Mutating a nanobody against a Bacteroidales Toprim domain-containing protein

The starting design is a 121-residue nanobody that meets its target, a Toprim domain-containing protein from Bacteroidales, with both its CDR loops and its framework. Structures and outcomes here all come from computation, with nothing measured experimentally.

Target: MSFKGCIAPKAVTTIKRGADRLQIFEGFMDFLSWQTLNPSSTCDAIVLNSLALLPRIKEQIAGYREVESFLDNDDAGHKSFAVLKQMLPQIVDGAVRYREHKDLNEWLVAQSQLKCKQPLLPTTKRGIRR

Starting nanobody: QVQLQESGGGLVQPGGSLRLSCAASGRTLSGNPASWFRQAPGKEREFVATAMPRRGNTFYADSVQGRFTVSRDNAKNTVYLQMNSLKPEDTAVYYCAIAALNPSGKLVFYWGQGTQVTVSS

The predicted pose of the binder on its target:
Amino acid sequence: MSFKGCIAPKAVTTIKRGADRLQIFEGFMDFLSWQTLNPSSTCDAIVLNSLALLPRIKEQIAGYREVESFLDNDDAGHKSFAVLKQMLPQIVDGAVRYREHKDLNEWLVAQSQLKCKQPLLPTTKRGIRR
Amino acid sequence: QVQLQESGGGLVQPGGSLRLSCAASGRTLSGNPASWFRQAPGKEREFVATAMPRRGNTFYADSVQGRFTVSRDNAKNTVYLQMNSLKPEDTAVYYCAIAALNPSGKLVFYWGQGTQVTVSS
Repeated sequence: MSFKGCIAPKAVTTIKRGADRLQIFEGFMDFLSWQTLNPSSTCDAIVLNSLALLPRIKEQIAGYREVESFLDNDDAGHKSFAVLKQMLPQIVDGAVRYREHKDLNEWLVAQSQLKCKQPLLPTTKRGIRR
Repeated sequence: QVQLQESGGGLVQPGGSLRLSCAASGRTLSGNPASWFRQAPGKEREFVATAMPRRGNTFYADSVQGRFTVSRDNAKNTVYLQMNSLKPEDTAVYYCAIAALNPSGKLVFYWGQGTQVTVSS
């Protein structure tokens, strides 16, 4: 058995806000990207942190009126959405929102037009250009 | 580069309180989500709380909701975690992290070194 050097948390994270709608994110960076794009969002959230943890949420997701997933646009993300769809046939595939990007993080960067959405210091490096 | 320094950890009795601080240098917190994670012995690192750069937007793991409060002081470039009603299961190394763009233009976490919190009789 080998341990992968994953820095991200490996437990499912639940963020309850008293909503009847749920959003599922693959990683925490995806969740943060969504909140940056949609600061008024009031949905409950699950952050998987690992696609291997999908089976752990089966009972939890069944309790929501609406569920939307935001997985990566890669082979693992697509396979995992198929698993989610089997668990909850009415689940909405939120990844269609960023079908031209690998994930929500890339979509946030593309939406920001670099200057507005890059959370870097307004430094002399950026202020020096002509 | 970004450097994060946590402080305020220690030994506390169940039901007690601690306030953690995370001072950032090399990059301002004002435009970046700032988060707390924790890792207990033998467990994976888990999310605790996030303060979004906009005022009033905070998020908590269900396990700490109502007991912990994350806040930021942009003038001091510092994020705080007020931990109340501490339980033995809150024992962990607590890490501060900011989400910021790396040189490749991707949003990634930058991590501090961690501070130990021990809740024990």

Numbering runs sequentially along each chain, without an antibody scheme. The nanobody's framework Phe37 and Phe47 rest against the target's Phe28, while its Asp62 forms a backbone hydrogen bond with target Thr14 and a salt bridge with target Lys16. CDR2 reaches the target's Gln35 and Pro39, and CDR3 covers its helical Met29 and Leu32. Each trial mutates the best design so far, called the parent sequence.

1. Is p.Leu101Pro likely to make the nanobody stickier toward the target? Yes, it is predicted to be stickier, and it becomes the parent sequence. The CDR3 leucine lies against target Pro119 and Leu120, whereas proline has no lasting partner. The pose shifts, however, and nanobody Lys106 meets target Asn105. Proline restricts the backbone, so the benefit may come from loop shape.

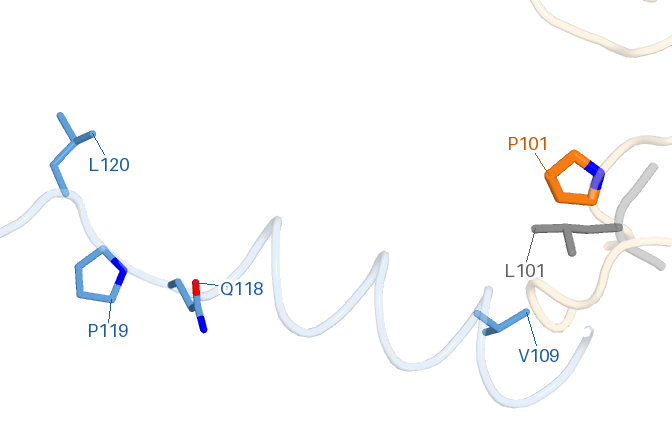
The p.Leu101Pro site with target Val109, Gln118, Pro119 and Leu120, showing the old side chain in gray, the new one in orange and target residues in blue. Throughout, dashed lines are the polar contacts of just the one model drawn; the text counts only contacts that most of the models share.

2. Do p.Arg54Thr and p.Leu107Ile give tighter, looser or the same binding? Looser, by prediction. Either residue at CDR2 position 54 only grazes target Pro39. In CDR3, isoleucine keeps leucine's contact with target Met29 and backbone hydrogen bond to target Asn105, but loses target Leu108. The nanobody's Lys106 contact also goes. Isoleucine's branching near the backbone may fit poorly, though neither mutation is tested alone.

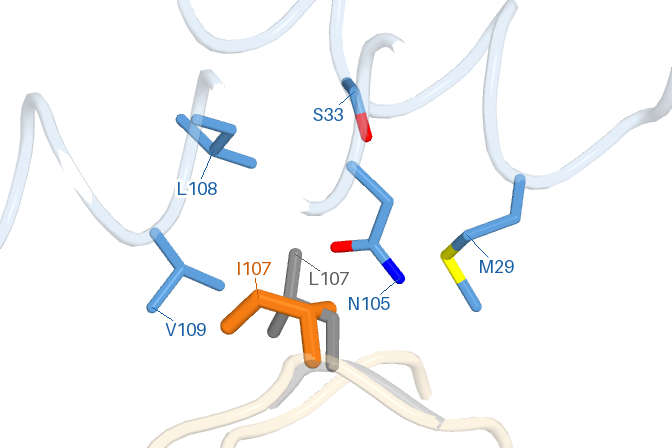
The p.Leu107Ile site with target Met29, Asn105 and Leu108.

3. Does the variant with p.Pro33Lys and p.Phe59Trp lose affinity? Yes, the predicted loss is large, and no reliable placement emerges. In the parent sequence, CDR1 Pro33 touches target Leu32, and CDR2 Phe59 nestles among target Ile15, Arg17, Phe31 and Gln35. A charge beside leucine or a larger ring in that niche could each be responsible.

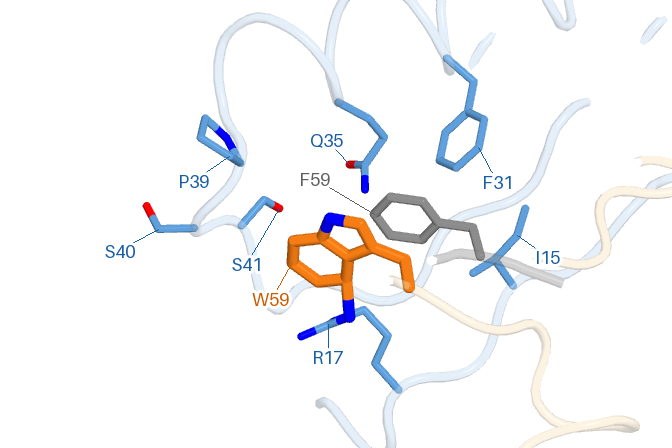
The p.Phe59Trp site with target Ile15, Arg17, Phe31 and Gln35.

4. Is the variant with p.Ala99Leu and p.Leu107Arg a worse binder than the parent sequence? Yes, it is computed to be far worse. In CDR3, Leu99 adds target Leu32 to alanine's contact with target Met29. Arg107 keeps the backbone hydrogen bond but abandons target Met29 and Leu108, greasy partners ill suited to a charge. The nanobody's distant Asp62 also loses its hydrogen bond and salt bridge, suggesting a wider disturbance.

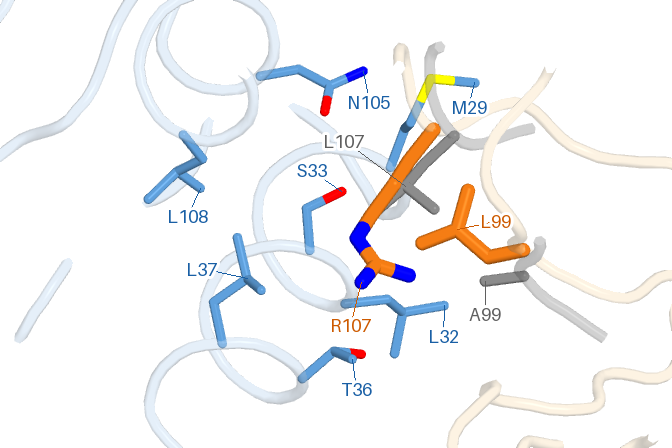
The p.Leu107Arg and p.Ala99Leu sites with target Met29, Leu32, Asn105 and Leu108.

5. Should p.Met52Glu with p.Val108Pro count as a gain of binding? No, a heavy loss is predicted, with no trustworthy pose. Before mutation, CDR2 Met52 leans on target Gln35 and CDR3 Val108 brushes target Met29. Glutamate may be costly to bury, or proline may distort the loop; the pair leaves this unresolved.

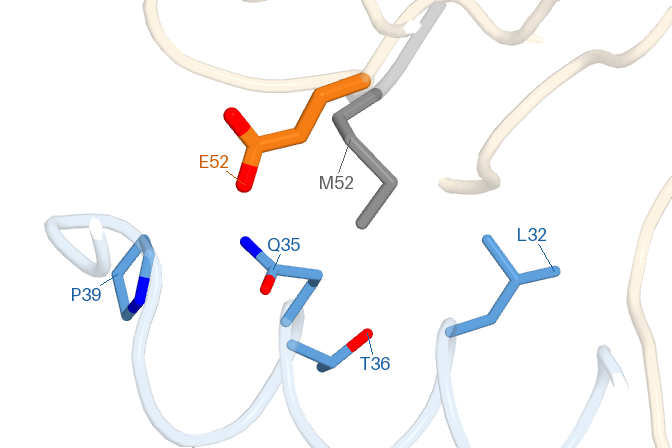
The p.Met52Glu variant laid onto the earlier pose, with target Leu32, Gln35, Thr36 and Pro39.

6. Is p.Asn32Arg likely to make the nanobody stickier? No, binding is likely about unchanged, and the parent sequence stays. Neither residue at this CDR1 position holds a persistent target contact, which probably explains the tolerance. Nanobody Ala99 loses touch with target Met29 at no evident cost.

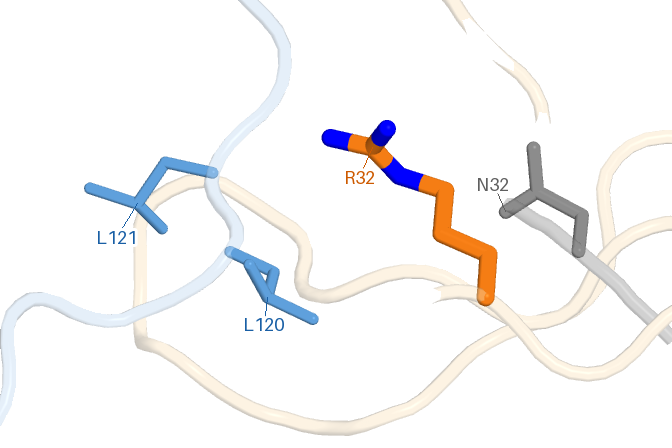
The p.Asn32Arg site with target Leu120 and Leu121.

7. What is the verdict on p.Gly105Ala: tighter, looser or the same? Looser, in the model. The CDR3 glycine skims target Val109, and alanine skims both Val109 and Gln113. These faint contacts do not explain the drop. The loop may need a backbone conformation that glycine adopts more easily.

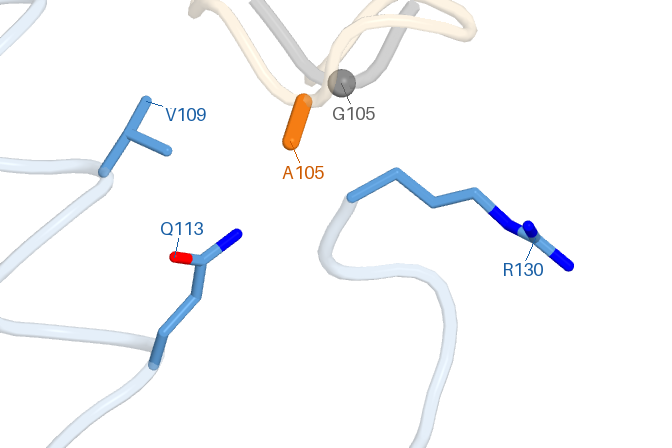
The p.Gly105Ala site with target Val109, Gln113 and Arg130.

8. Does combining p.Leu107Asn with p.Val108Pro cost affinity? Yes, predicted affinity falls sharply. Pro108 sits more firmly on target Met29 than valine does, but the small, polar Asn107 gives up target Met29, Leu108 and the backbone hydrogen bond to Asn105. Nanobody Lys106 lets go of target Asn105 too. Losing this CDR3 anchor is a plausible cause, and either mutation could contribute.

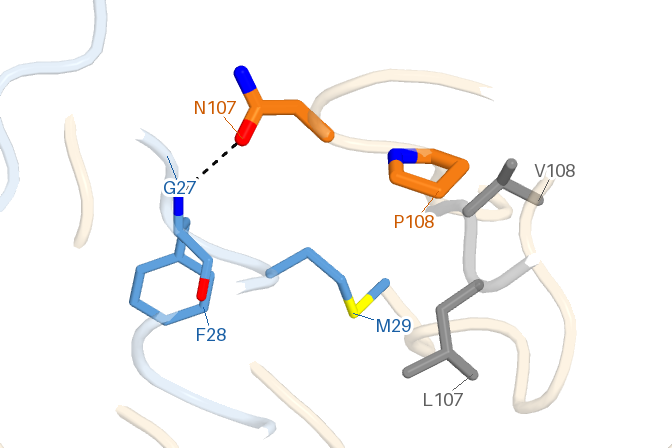
The p.Leu107Asn and p.Val108Pro sites with target Gly27, Phe28 and Met29, the old binder laid onto the new pose.

9. Is the variant with p.Asn57Arg and p.Phe109Met worse than the parent sequence? No, it is predicted to bind better, and it becomes the new parent sequence. CDR2 Asn57 by now only brushes target Pro39. Arginine lies along that proline and hydrogen-bonds to the target's Gln35 side chain and the backbone of Gln35, Pro39 and Ser41. Nanobody Arg55 also gains a hydrogen bond to target Ser40. In CDR3, Met109 keeps phenylalanine's contacts with target Phe28 and Met29 but drops Leu32, and nanobody Ala99 leaves target Met29. A long hydrogen-bond donor suits the carbonyls where a helix ends, though arginine's share of the gain is not isolated.

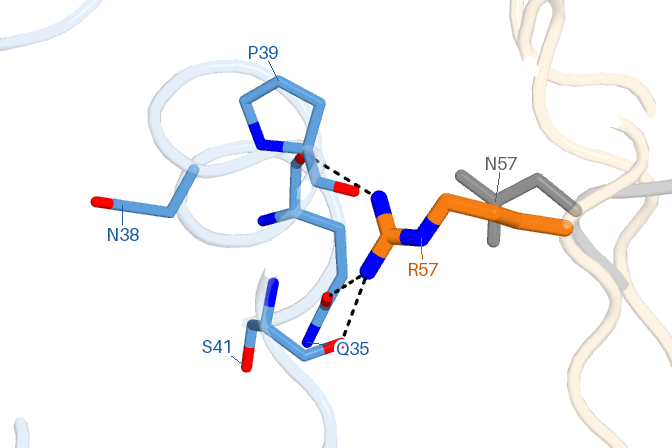
The p.Asn57Arg site with target Gln35, Asn38, Pro39 and Ser41.

10. Do p.Pro101Leu and p.Met109Phe amount to a gain of binding? No, they are expected to lose binding. Both restore starting CDR3 residues. Leu101 grazes target Val109 where proline has no partner, and Phe109 adds target Leu32 to Phe28 and Met29. The added contact cannot explain the decline, which is consistent with proline helping to shape the loop.

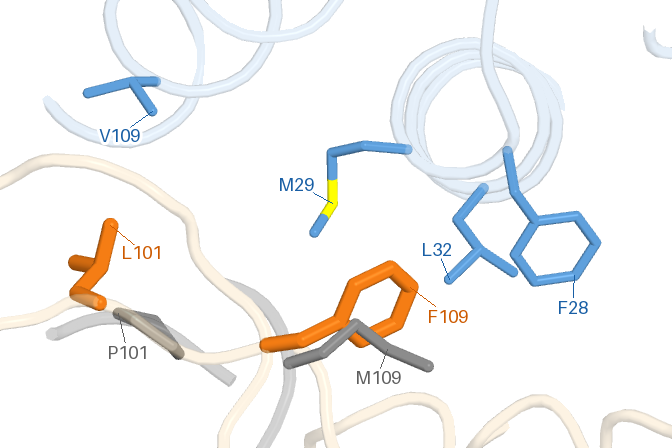
The p.Met109Phe and p.Pro101Leu sites with target Phe28, Met29, Leu32 and Val109.

11. Is p.Arg55Tyr likely to make the nanobody stickier? No, predicted binding is much the same, so arginine stays. This CDR2 position trades a hydrogen bond to target Ser40 for contact with target Pro39. Aromatic rings sit well against proline, so the exchange may be roughly even.

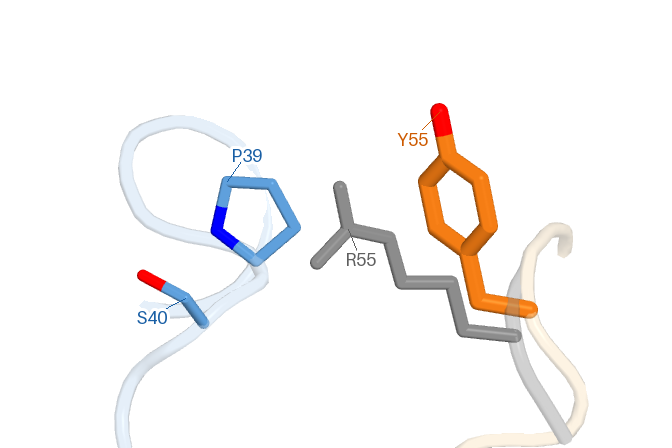
The p.Arg55Tyr site with target Pro39 and Ser40.

12. Is binding tighter, looser or the same with p.Arg57Tyr and p.Lys106Asn? Much looser, by prediction. Tyr57 rests against target Pro39 and Ser40 but makes none of arginine's hydrogen bonds, and nanobody Arg55 loses its bond as well. In CDR3, Asn106 gives up lysine's faint contacts with target Asn105 and Val109. The lost CDR2 network seems the likelier cause, although the mutations come together.

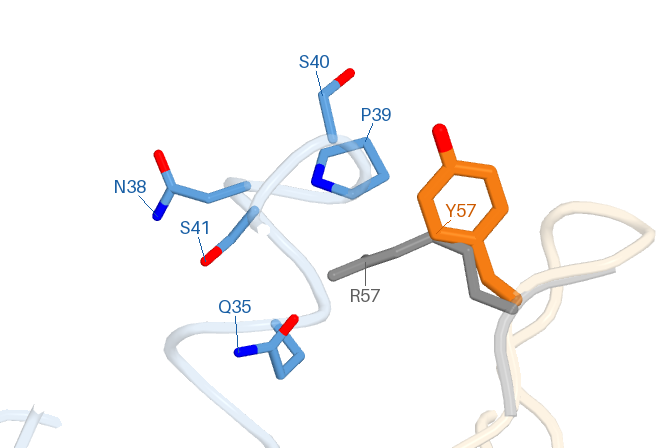
The p.Arg57Tyr site with target Gln35, Pro39, Ser40 and Ser41.

13. Does the variant with p.Lys106Met and p.Leu107Phe lose affinity? Yes, the computed loss is large. Met106 drops lysine's light contacts, while Phe107 keeps target Met29 and the backbone hydrogen bond to target Asn105, and adds target Leu108. The contacts do not account for so steep a fall; the ring's bulk or the missing charge might matter.

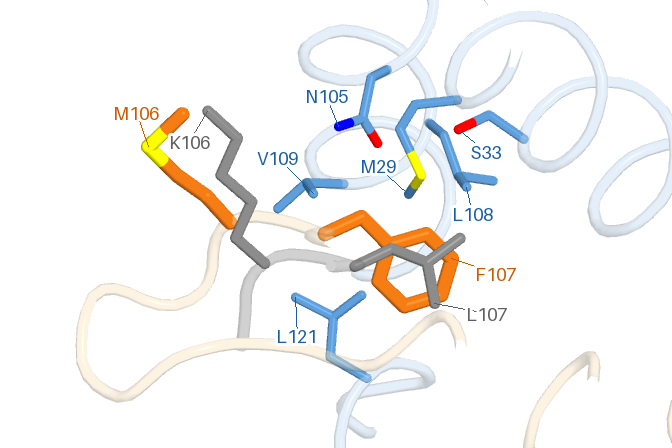
The p.Leu107Phe and p.Lys106Met sites with target Met29, Asn105, Leu108 and Val109.

14. Is the variant with p.Pro33Arg and p.Leu107Ile worse than the parent sequence? Yes, it is predicted to be far worse, and the model cannot place it with confidence. The replaced proline touches target Leu32, and the leucine holds target Met29 and Asn105. Ile107 still yields a pose in trial 2, while both variants with a long, positive residue at nanobody position 33 lack one, casting suspicion on that site.

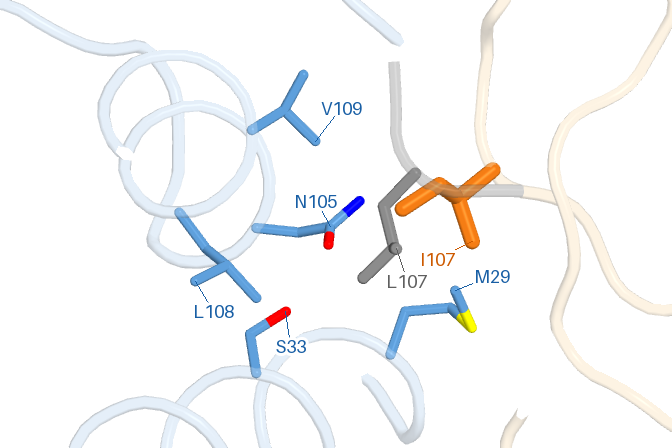
The p.Leu107Ile site with target Met29, Ser33, Asn105 and Leu108.

15. Should p.Met109Gln be considered a gain-of-binding mutation? No, it is predicted to be about neutral, and methionine stays. Glutamine, similar in length but polar, keeps target Met29 and loses target Phe28. A new backbone hydrogen bond between nanobody Gly42 and target Ala8 may compensate.

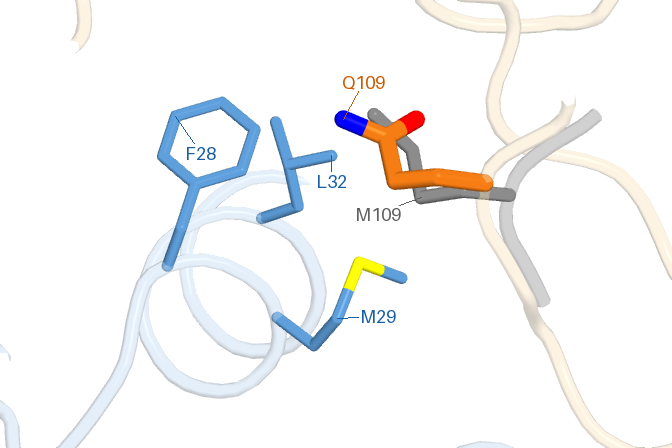
The p.Met109Gln site with target Phe28, Met29 and Leu32.

16. Is p.Thr50Gly likely to make the nanobody stickier? No, it is likely less sticky. The CDR2 threonine lightly touches target Phe28 and Leu32, which glycine cannot reach, and nanobody Arg55 loses its bond to target Ser40. Removing the side chain may leave a gap or loosen CDR2.

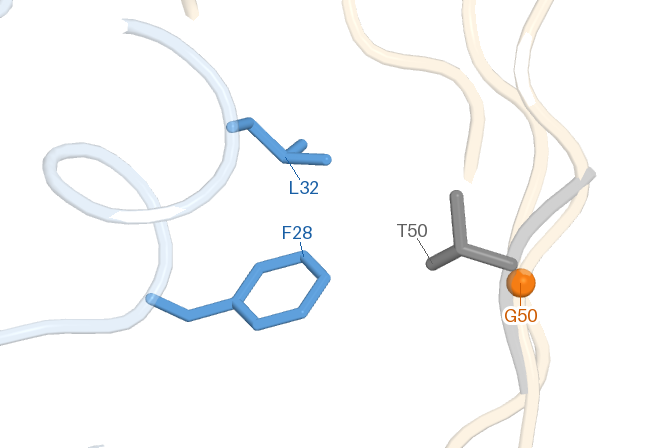
The p.Thr50Gly site with target Phe28 and Leu32.

The best design overall comes from trial 9 and carries p.Asn57Arg, p.Leu101Pro and p.Phe109Met. It is predicted to bind far better than the start, with a confidently modelled interface.

Final nanobody: QVQLQESGGGLVQPGGSLRLSCAASGRTLSGNPASWFRQAPGKEREFVATAMPRRGRTFYADSVQGRFTVSRDNAKNTVYLQMNSLKPEDTAVYYCAIAAPNPSGKLVMYWGQGTQVTVSS

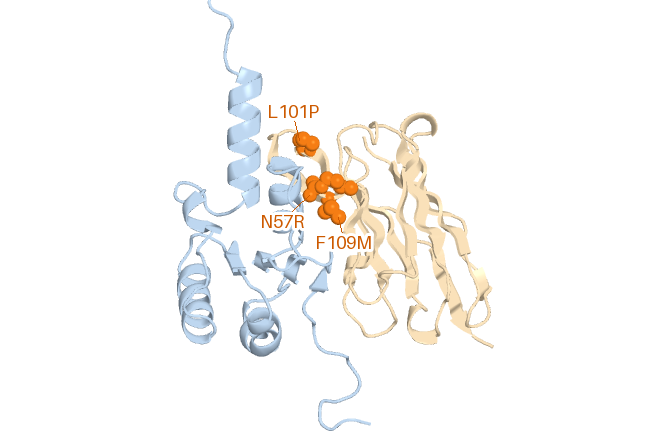
The final complex, with the target in pale blue, the nanobody in pale orange and side chains that differ from the start as orange spheres.

The predictions favor a binder that covers the target's hydrophobic Ile15, Phe28, Met29, Phe31 and Leu32 and hydrogen-bonds around them. The nanobody's Phe37, Phe47 and Phe59 supply aromatic cover, and its Asp62 pairs with target Thr14 and Lys16, although none of these is tested alone. Nanobody position 57 appears to need a long donor such as arginine for the target's Gln35 to Ser41 stretch. In CDR3, the predictions favor proline at 101, glycine at 105 and leucine at 107, against target Met29 and Asn105. Nanobody positions 32, 55 and 109 allow some variation.

The predictions argue against trimming the nanobody's Thr50. On the evidence of paired mutations only, they also discourage a long, positive residue at its position 33, proline at 108 and replacing Leu107. Extra contact alone is a poor guide, since several variants add some and still lose predicted affinity.